Editing a minibinder against a bacterial aldolase

The starting design was a helical minibinder of 92 residues, modelled with its first and third helices lying against 2-dehydro-3-deoxy-6-phosphogalactonate aldolase from Gammaproteobacteria. All structures and binding effects here were computed, not measured.

Target sequence: MANLKANPFFQSLPLVAILRGILPSEILPAAKILIEEGYRFIEVPLNSPDALMSIKLLVDEYGDEAIVGAGTVTDQQKLIDVLETGAKLIVTPNMNPDVISIASKRGCIVMPGIQTTTEAFTALSCGASALKFFPAEVIGAKGIKAMKSVLPEGTVCLPVGGVAANKESMQEYLDVGADGFGLGSGLYQKGMSLEELKSRSHAYKKAWLGTQK

Starting design: GRLEREFLSFLDENTRRHLFIAKRLSADEEQYRRLKKNWLKYKAKVTKEAKRIAEENDEEEAKRKLRALRKEARKVSKNVLEKLYEEYEARQ

The two are predicted to dock like this:
């Protein structure tokens, strides 16, 4: 019964922070900045250095006030390891039914990547909380609009890939039914300073708020 | 009481996550066994402190002190794992 649209954290700021490449030494200061800015969805991609350590630290420190976890959880073995950290957010680039079903049954918020209607319907039938439209800049707003026209009412649509920190970029997707965004390299890149992360996270928040006027 | 049970549930989960990562970062089984033994001694100490806090304080004060104890336990885990991570990284 976890309706992500009704989730207070999602209603407050439906932006997923993707911290690809972040080090374990960096995760807590970075998360502090994001949480203070109002972000409540944070994931560490598994192709980041020692990601399971970072995720455990993130869950321990911020798991009570944010929905945090892992990205790039492409198969069941990776999911098993991630679940051992206490992660509650599972984001994937692919549509793997076993990953979605297991994570959903464990009470996680699950955001699998899709590019086709068959993937979208399969992901929903397995218990996906939202559909990650990835890469959004390849699918395009026109493609998302077309797919949304046949998806169940209330399906949560999250474009990921190429979303810029300005109202115009976000509005393009919102006009066709997007409900929020996943923010990758525009928000965070390996080696980025905390000052730059603060600046970019604020810019994305401002862009989002600009669309809600 | 309820506050004590909630804290012990937190501590069990924190212990499970701590040991999961400690095992992955340990150089060998002997190091892991030593780290596990040390952590379980610490867990026992914290368990006794949580019980004392719950028994000796009213509800509001117990909540405040148990929240501080949670923060301390998380910090102790973080410090142990960060040192272990530095050793692990040096071996790579």
């Amino acid at each position: 019964m976890a309706n992500l649209k009704a989730n207070p954290f999602f209603q407050s700021l439906p932006l997923v922070a993707i911290l690809r490449g972040i080090l374990p030494s960096e995760i807590l200061p970075a998360a502090k900045i994001l949480i203070e800015e109002g972000y409540r969805f944070i994931e560490v991609p598994l192709n980041s250095p020692d990601a399971l350590m970072s995720i455990k630290l993130l869950v321990d420190e911020y798991g009570d006030e944010a929905i945090v976890g892992a990205g790039t959880v492409t198969d069941q073995q990776k999911l098993i390891d991630v679940l051992e950290t206490g992660a509650k957010l599972i984001v994937t680039p692919n549509m793997n039914p076993d990953v979605i079903s297991i994570a959903s049954k464990r009470g996680c918020i699950v955001m699998p990547g899709i590019q086709t209607t068959t993937e979208a319907f399969t992901a929903l039938s397995c218990g996906a909380s939202a559909l990650k439209f990835f890469p959004a800049e390849v699918i395009g707003a026109k493609g998302i609009k077309a797919m949304k026209s046949v998806l169940p009412e209330g399906t949560v649509c999250l474009p990921v890939g190429g979303v810029a920190a300005n109202k115009e970029s976000m509005q393009e997707y919102l006009d066709v039914g997007a409900d929020g965004f996943g923010l990758g390299s525009g928000l965070y890149q390996k080696g980025m300073s905390l000052e730059e992360l603060k600046s970019r996270s604020h810019a994305y928040k401002k862009a989002w708020l600009g669309t809600q006027k | 009481g309820r506050l004590e049970r909630e804290f012990l549930s937190f501590l069990d989960e924190n212990t499970r996550r701590h040991l999961f990562i400690a095992k992955r970062l340990s150089a060998d089984e002997e190091q892991y066994r030593r780290l596990k033994k040390n952590w379980l001694k610490y867990k026992a100490k914290v368990t006794k402190e949580a019980k004392r806090i719950a028994e000796e304080n009213d509800e509001e004060e117990a909540k405040r002190k148990l929240r501080a104890l949670r923060k301390e336990a998380r910090k102790v885990s973080k410090n142990v794992l960060e040192k272990l991570y530095e050793e692990y990284e040096a071996r790579q």

On the binder's first helix, F20 and I21 sat around target L52, flanked by R16, R17 and R24, which paired with target E84, D60 and D81, respectively. On the third helix, L81 rested against target M53 and K56, R74 formed a salt bridge with target D64, and Y85 hydrogen-bonded to target D50. Each mutant was made from, and compared with, the best design so far, called the parent sequence.

1. The first edit was L to Q at position 81, where leucine lay against target M53 and K56. The mutant's predicted affinity for the target decreased sharply. No reliable bound arrangement emerged, but a polar amide was probably a poor partner for methionine and the hydrocarbon stem of lysine.

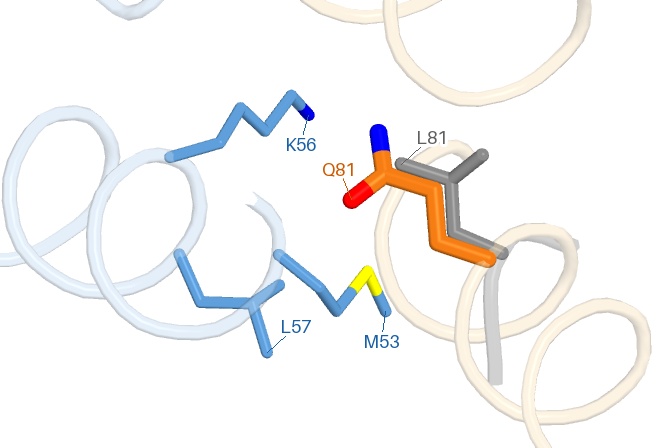
L to Q at position 81, overlaid on the parent's pose, with the old side chain gray, the new one orange and target M53, K56 and L57 blue. Dashes in these pictures mark polar contacts in a single prediction; the description keeps to bonds found in a majority of the models.

2. This mutant combined R to Y at position 16 with F to H at position 20. R16 had paired with target E84, while F20 touched target L52, D81 and E84. What the pair produced was much weaker predicted binding. The binder could not be placed with confidence. Losing the nonpolar phenyl ring may have mattered, though the two effects could not be separated.

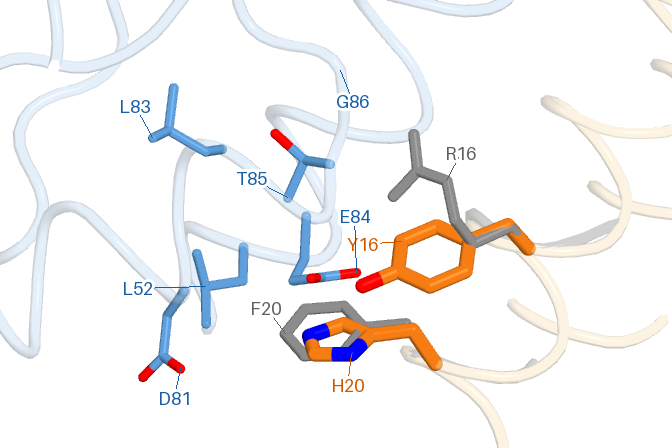
R to Y at position 16 and F to H at position 20, overlaid on the parent's pose near target L52, D81 and E84.

3. Next came F to R at position 20, replacing the ring beside target L52, and R to Y at position 74, where arginine contacted target D60 and D64. Under these edits, modelled binding was far worse. There was no dependable pose to inspect. The cost could have come from losing the ring's packing, the salt bridge to target D64, or both.

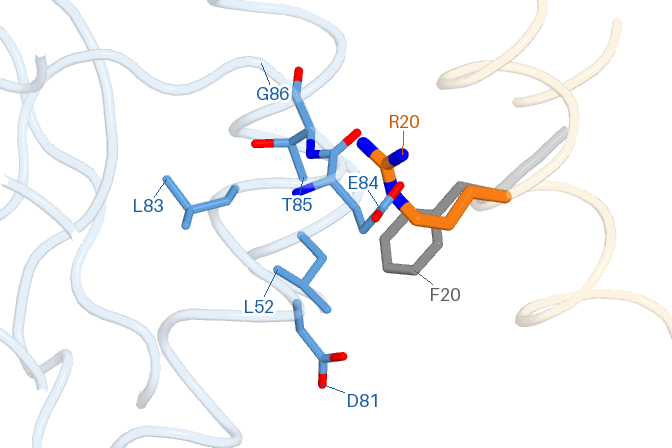
F to R at position 20, overlaid on the parent's pose near target L52, D81 and E84.

4. The edits were L to Y at position 25 and E to I at position 82, where both old residues only grazed target M53. Predicted affinity increased greatly, and this mutant became the parent sequence. Y25 lay against target D50 and M53 and hydrogen-bonded to D50, while I82 met target L57. Binder S77 also gained a hydrogen bond to target D60. Together the edits seemed to put underused positions to work, with tyrosine supplying reach and a hydroxyl, and isoleucine a nonpolar surface.

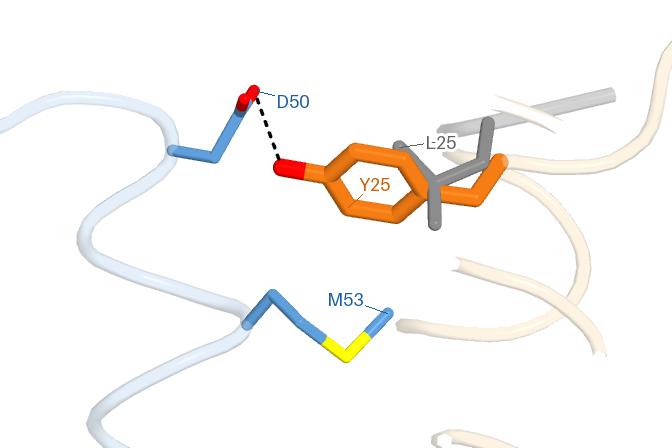
L to Y at position 25, with target D50 and M53.

5. F to M at position 20 changed only the ring that touched target L52, D81 and E84. What this edit produced was far weaker computed binding. No trustworthy pose was found. Since methionine is also hydrophobic, the site probably needed phenylalanine's broad, rigid shape as well as its nonpolar character.

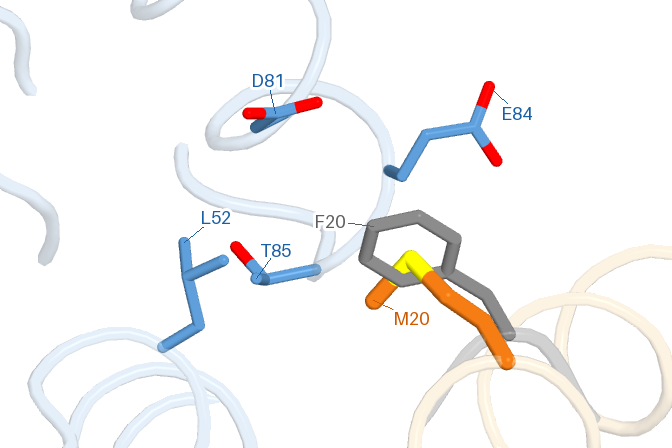
F to M at position 20, with target L52, D81, E84 and T85.

6. R to E at position 33 reversed a charge on the second helix, at a residue with no lasting target contact. Under this edit, predicted binding was essentially unaffected, and the parent sequence was kept. E33 made no lasting contact either, which likely explained the tolerance, although binder K78 lost its packing against target E61.

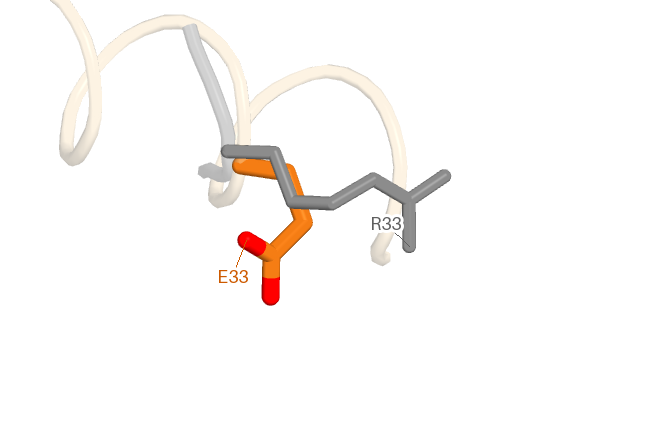
R to E at position 33, with no target residue near enough to draw.

7. This mutant carried K to R at position 78 and I to F at position 82. K78 had touched target L28 and formed a salt bridge with target E61, while I82 rested on target L57. Its predicted affinity decreased. R78 kept the bridge but traded target L28 for L57, and F82 touched target S25 and L57. Binder R74 and S77 lost contacts with target D60, so the larger side chains may together have nudged the third helix.

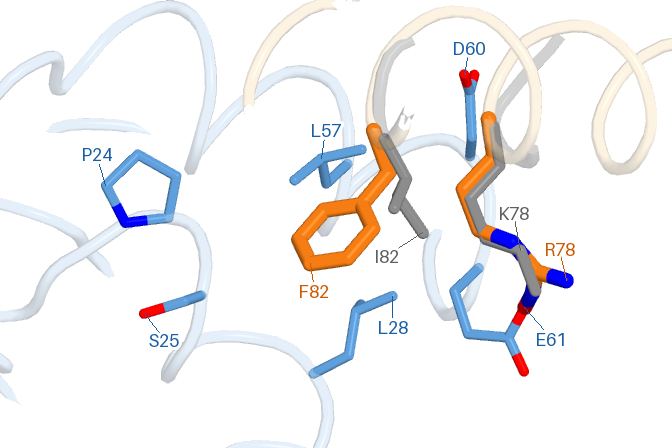
K to R at position 78 and I to F at position 82, with target S25, L28, L57 and E61.

8. H to F at position 18 replaced a first-helix residue that only brushed target K56. The edit produced tighter predicted binding and joined the parent sequence. F18 made just as little contact, so its own interactions did not explain the gain. Elsewhere, binder R70 gained a salt bridge with target D64, and K78 a backbone hydrogen bond with target D60, suggesting an indirect effect on how the helices sat.

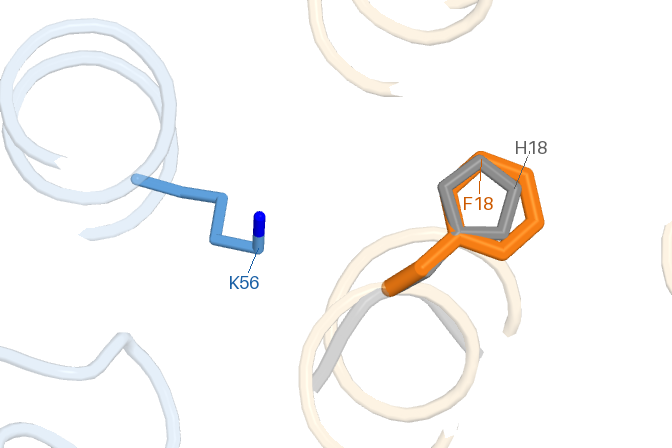
H to F at position 18, with target K56.

9. R to Y at position 16 was now made alone. The arginine had paired with target E84 while lying near the like charge of target R106. Under this edit, computed binding was worse. Y16 found no consistent contact with the target. Its bulky ring may have suited this spot poorly, though the contacts did not settle the cause.

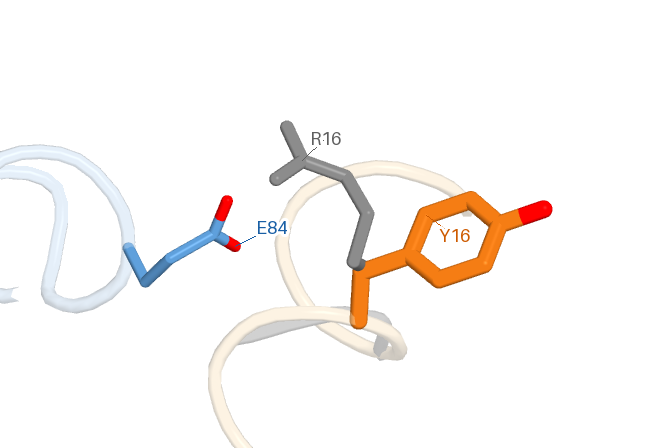
R to Y at position 16, with target E84.

10. R to G at position 70 came with K to H at position 78. These third-helix residues had formed salt bridges with target D64 and E61, respectively. The mutant's predicted affinity fell steeply. G70 lost touch with the target. H78 met target L28 and L57 and hydrogen-bonded to target D60 and E61, but binder S77 lost its hydrogen bonds to the target. Removing positive charge opposite an acidic patch was a plausible cause, and glycine may also have loosened the helix.

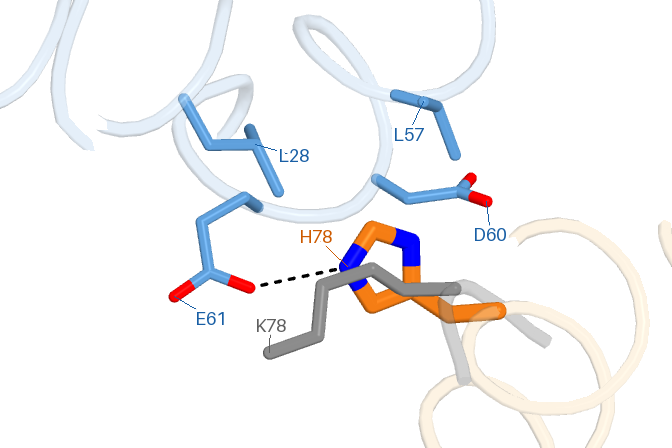
K to H at position 78, with target L28, L57, D60 and E61.

11. I to Q at position 21 changed a side chain nestled against target L52, M53 and K56. What it produced was weaker modelled binding. Q21 still touched target M53 and K56 and hydrogen-bonded to the backbone of target L52, but neither it nor binder R24 packed against that leucine any longer. The new bond apparently did not repay the lost hydrophobic contact.

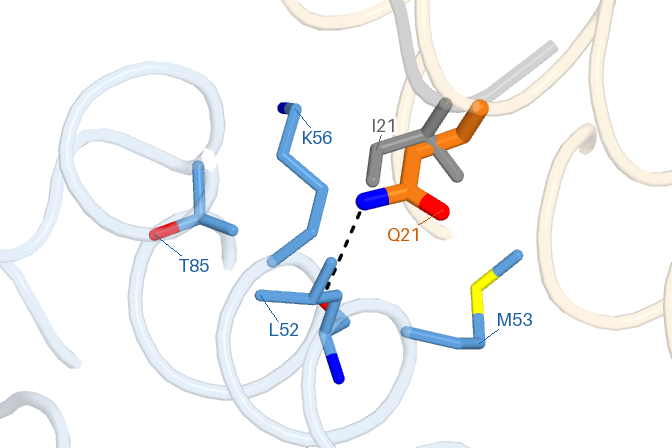
I to Q at position 21, with target L52, M53, K56 and T85.

12. R to S at position 17 shortened a first-helix residue that lay across target K56, E84, T85 and G86, close to the positive target K88. Under this edit, predicted binding was better, and the mutant became the parent sequence. S17 touched target T85 and hydrogen-bonded to target K56, which also gained a bond from binder N14. Binder R70 and R74 added packing against target D64. A small, neutral side chain probably suited the nearby lysines better than another positive charge.

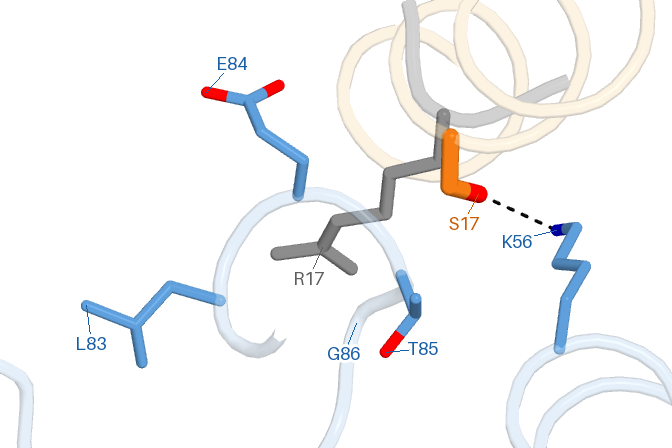
R to S at position 17, with target K56, E84, T85 and G86.

13. R to D at position 16 reversed the charge of a residue that leaned on target E84 and formed a salt bridge with it. The mutant's predicted affinity was roughly maintained, and the parent sequence stayed. D16 scarcely reached target E84, suggesting that the bridge contributed little in this design.

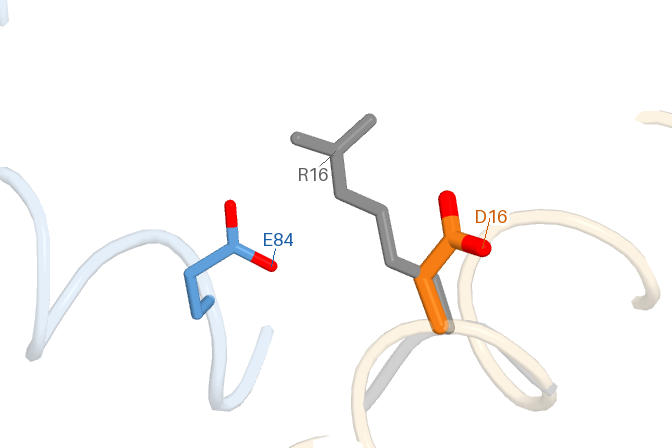
R to D at position 16, with target E84.

14. R to H at position 16 replaced the same partner of target E84. This edit left computed binding about the same and was not carried forward. H16 touched target E84 and hydrogen-bonded to it. The position did not seem to require a positive charge, although tyrosine had fared worse in an earlier parent sequence.

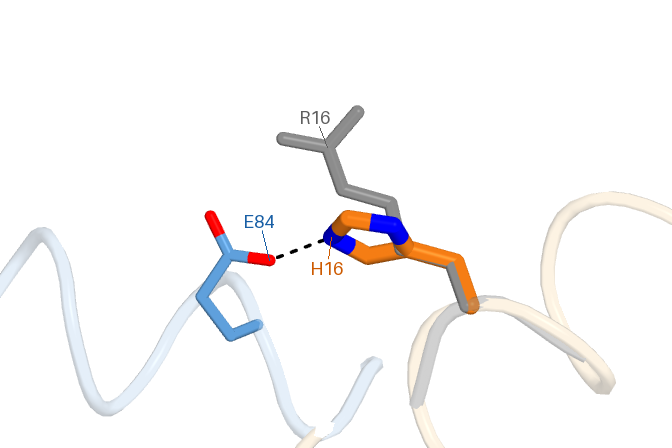
R to H at position 16, with target E84.

15. L to M at position 81 changed a leucine that now rested on target K56. Under this edit, predicted binding was largely unaffected, and leucine was retained. M81 touched target M53 and K56, while binder I82 lost contact with target L57 and nearby hydrogen bonds rearranged. Unlike glutamine, methionine presumably preserved the nonpolar surface needed here.

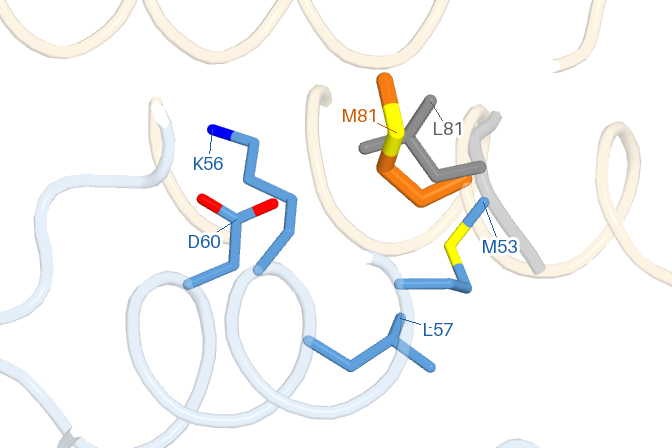
L to M at position 81, with target M53, K56, L57 and D60.

The best design overall was mutant 12, which had a confidently modelled interface and was predicted to bind far better than the start. It carried R to S at position 17, H to F at position 18, L to Y at position 25 and E to I at position 82.

Final design: GRLEREFLSFLDENTRSFLFIAKRYSADEEQYRRLKKNWLKYKAKVTKEAKRIAEENDEEEAKRKLRALRKEARKVSKNVLIKLYEEYEARQ

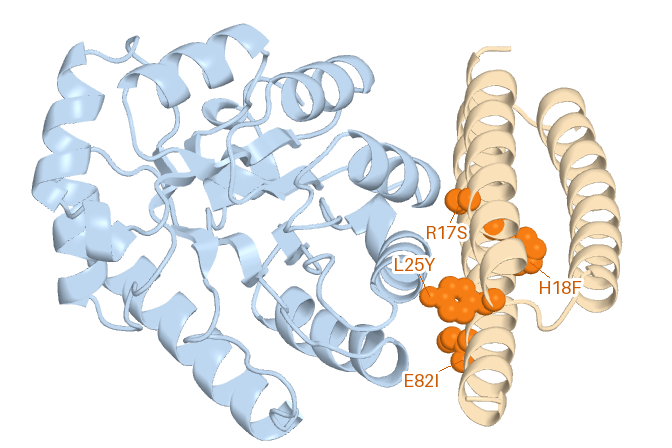
The final complex, with the target pale blue, the binder pale orange and the side chains that differ from the start as orange spheres.

For this target, the predictions favored a nonpolar center over target L52, M53 and the stem of K56. On the binder, that meant phenylalanine at 20, isoleucine at 21, and leucine or methionine at 81. Tyrosine at 25 and isoleucine at 82, introduced together, added contacts with target D50, M53 and L57. Around that center, the models preferred a small polar residue at 17, phenylalanine at 18, and binder R70, R74 and K78 facing target D60, E61 and D64, though those basic residues were only ever changed alongside another edit.

Binder position 16 was more forgiving, as was 33, away from the interface. The predictions argued against glutamine at 21 or 81, giving up the phenyl ring at 20, tyrosine at 16, enlarging 78 and 82 together, and stripping positive charge from the third helix where it faced the target's acidic patch.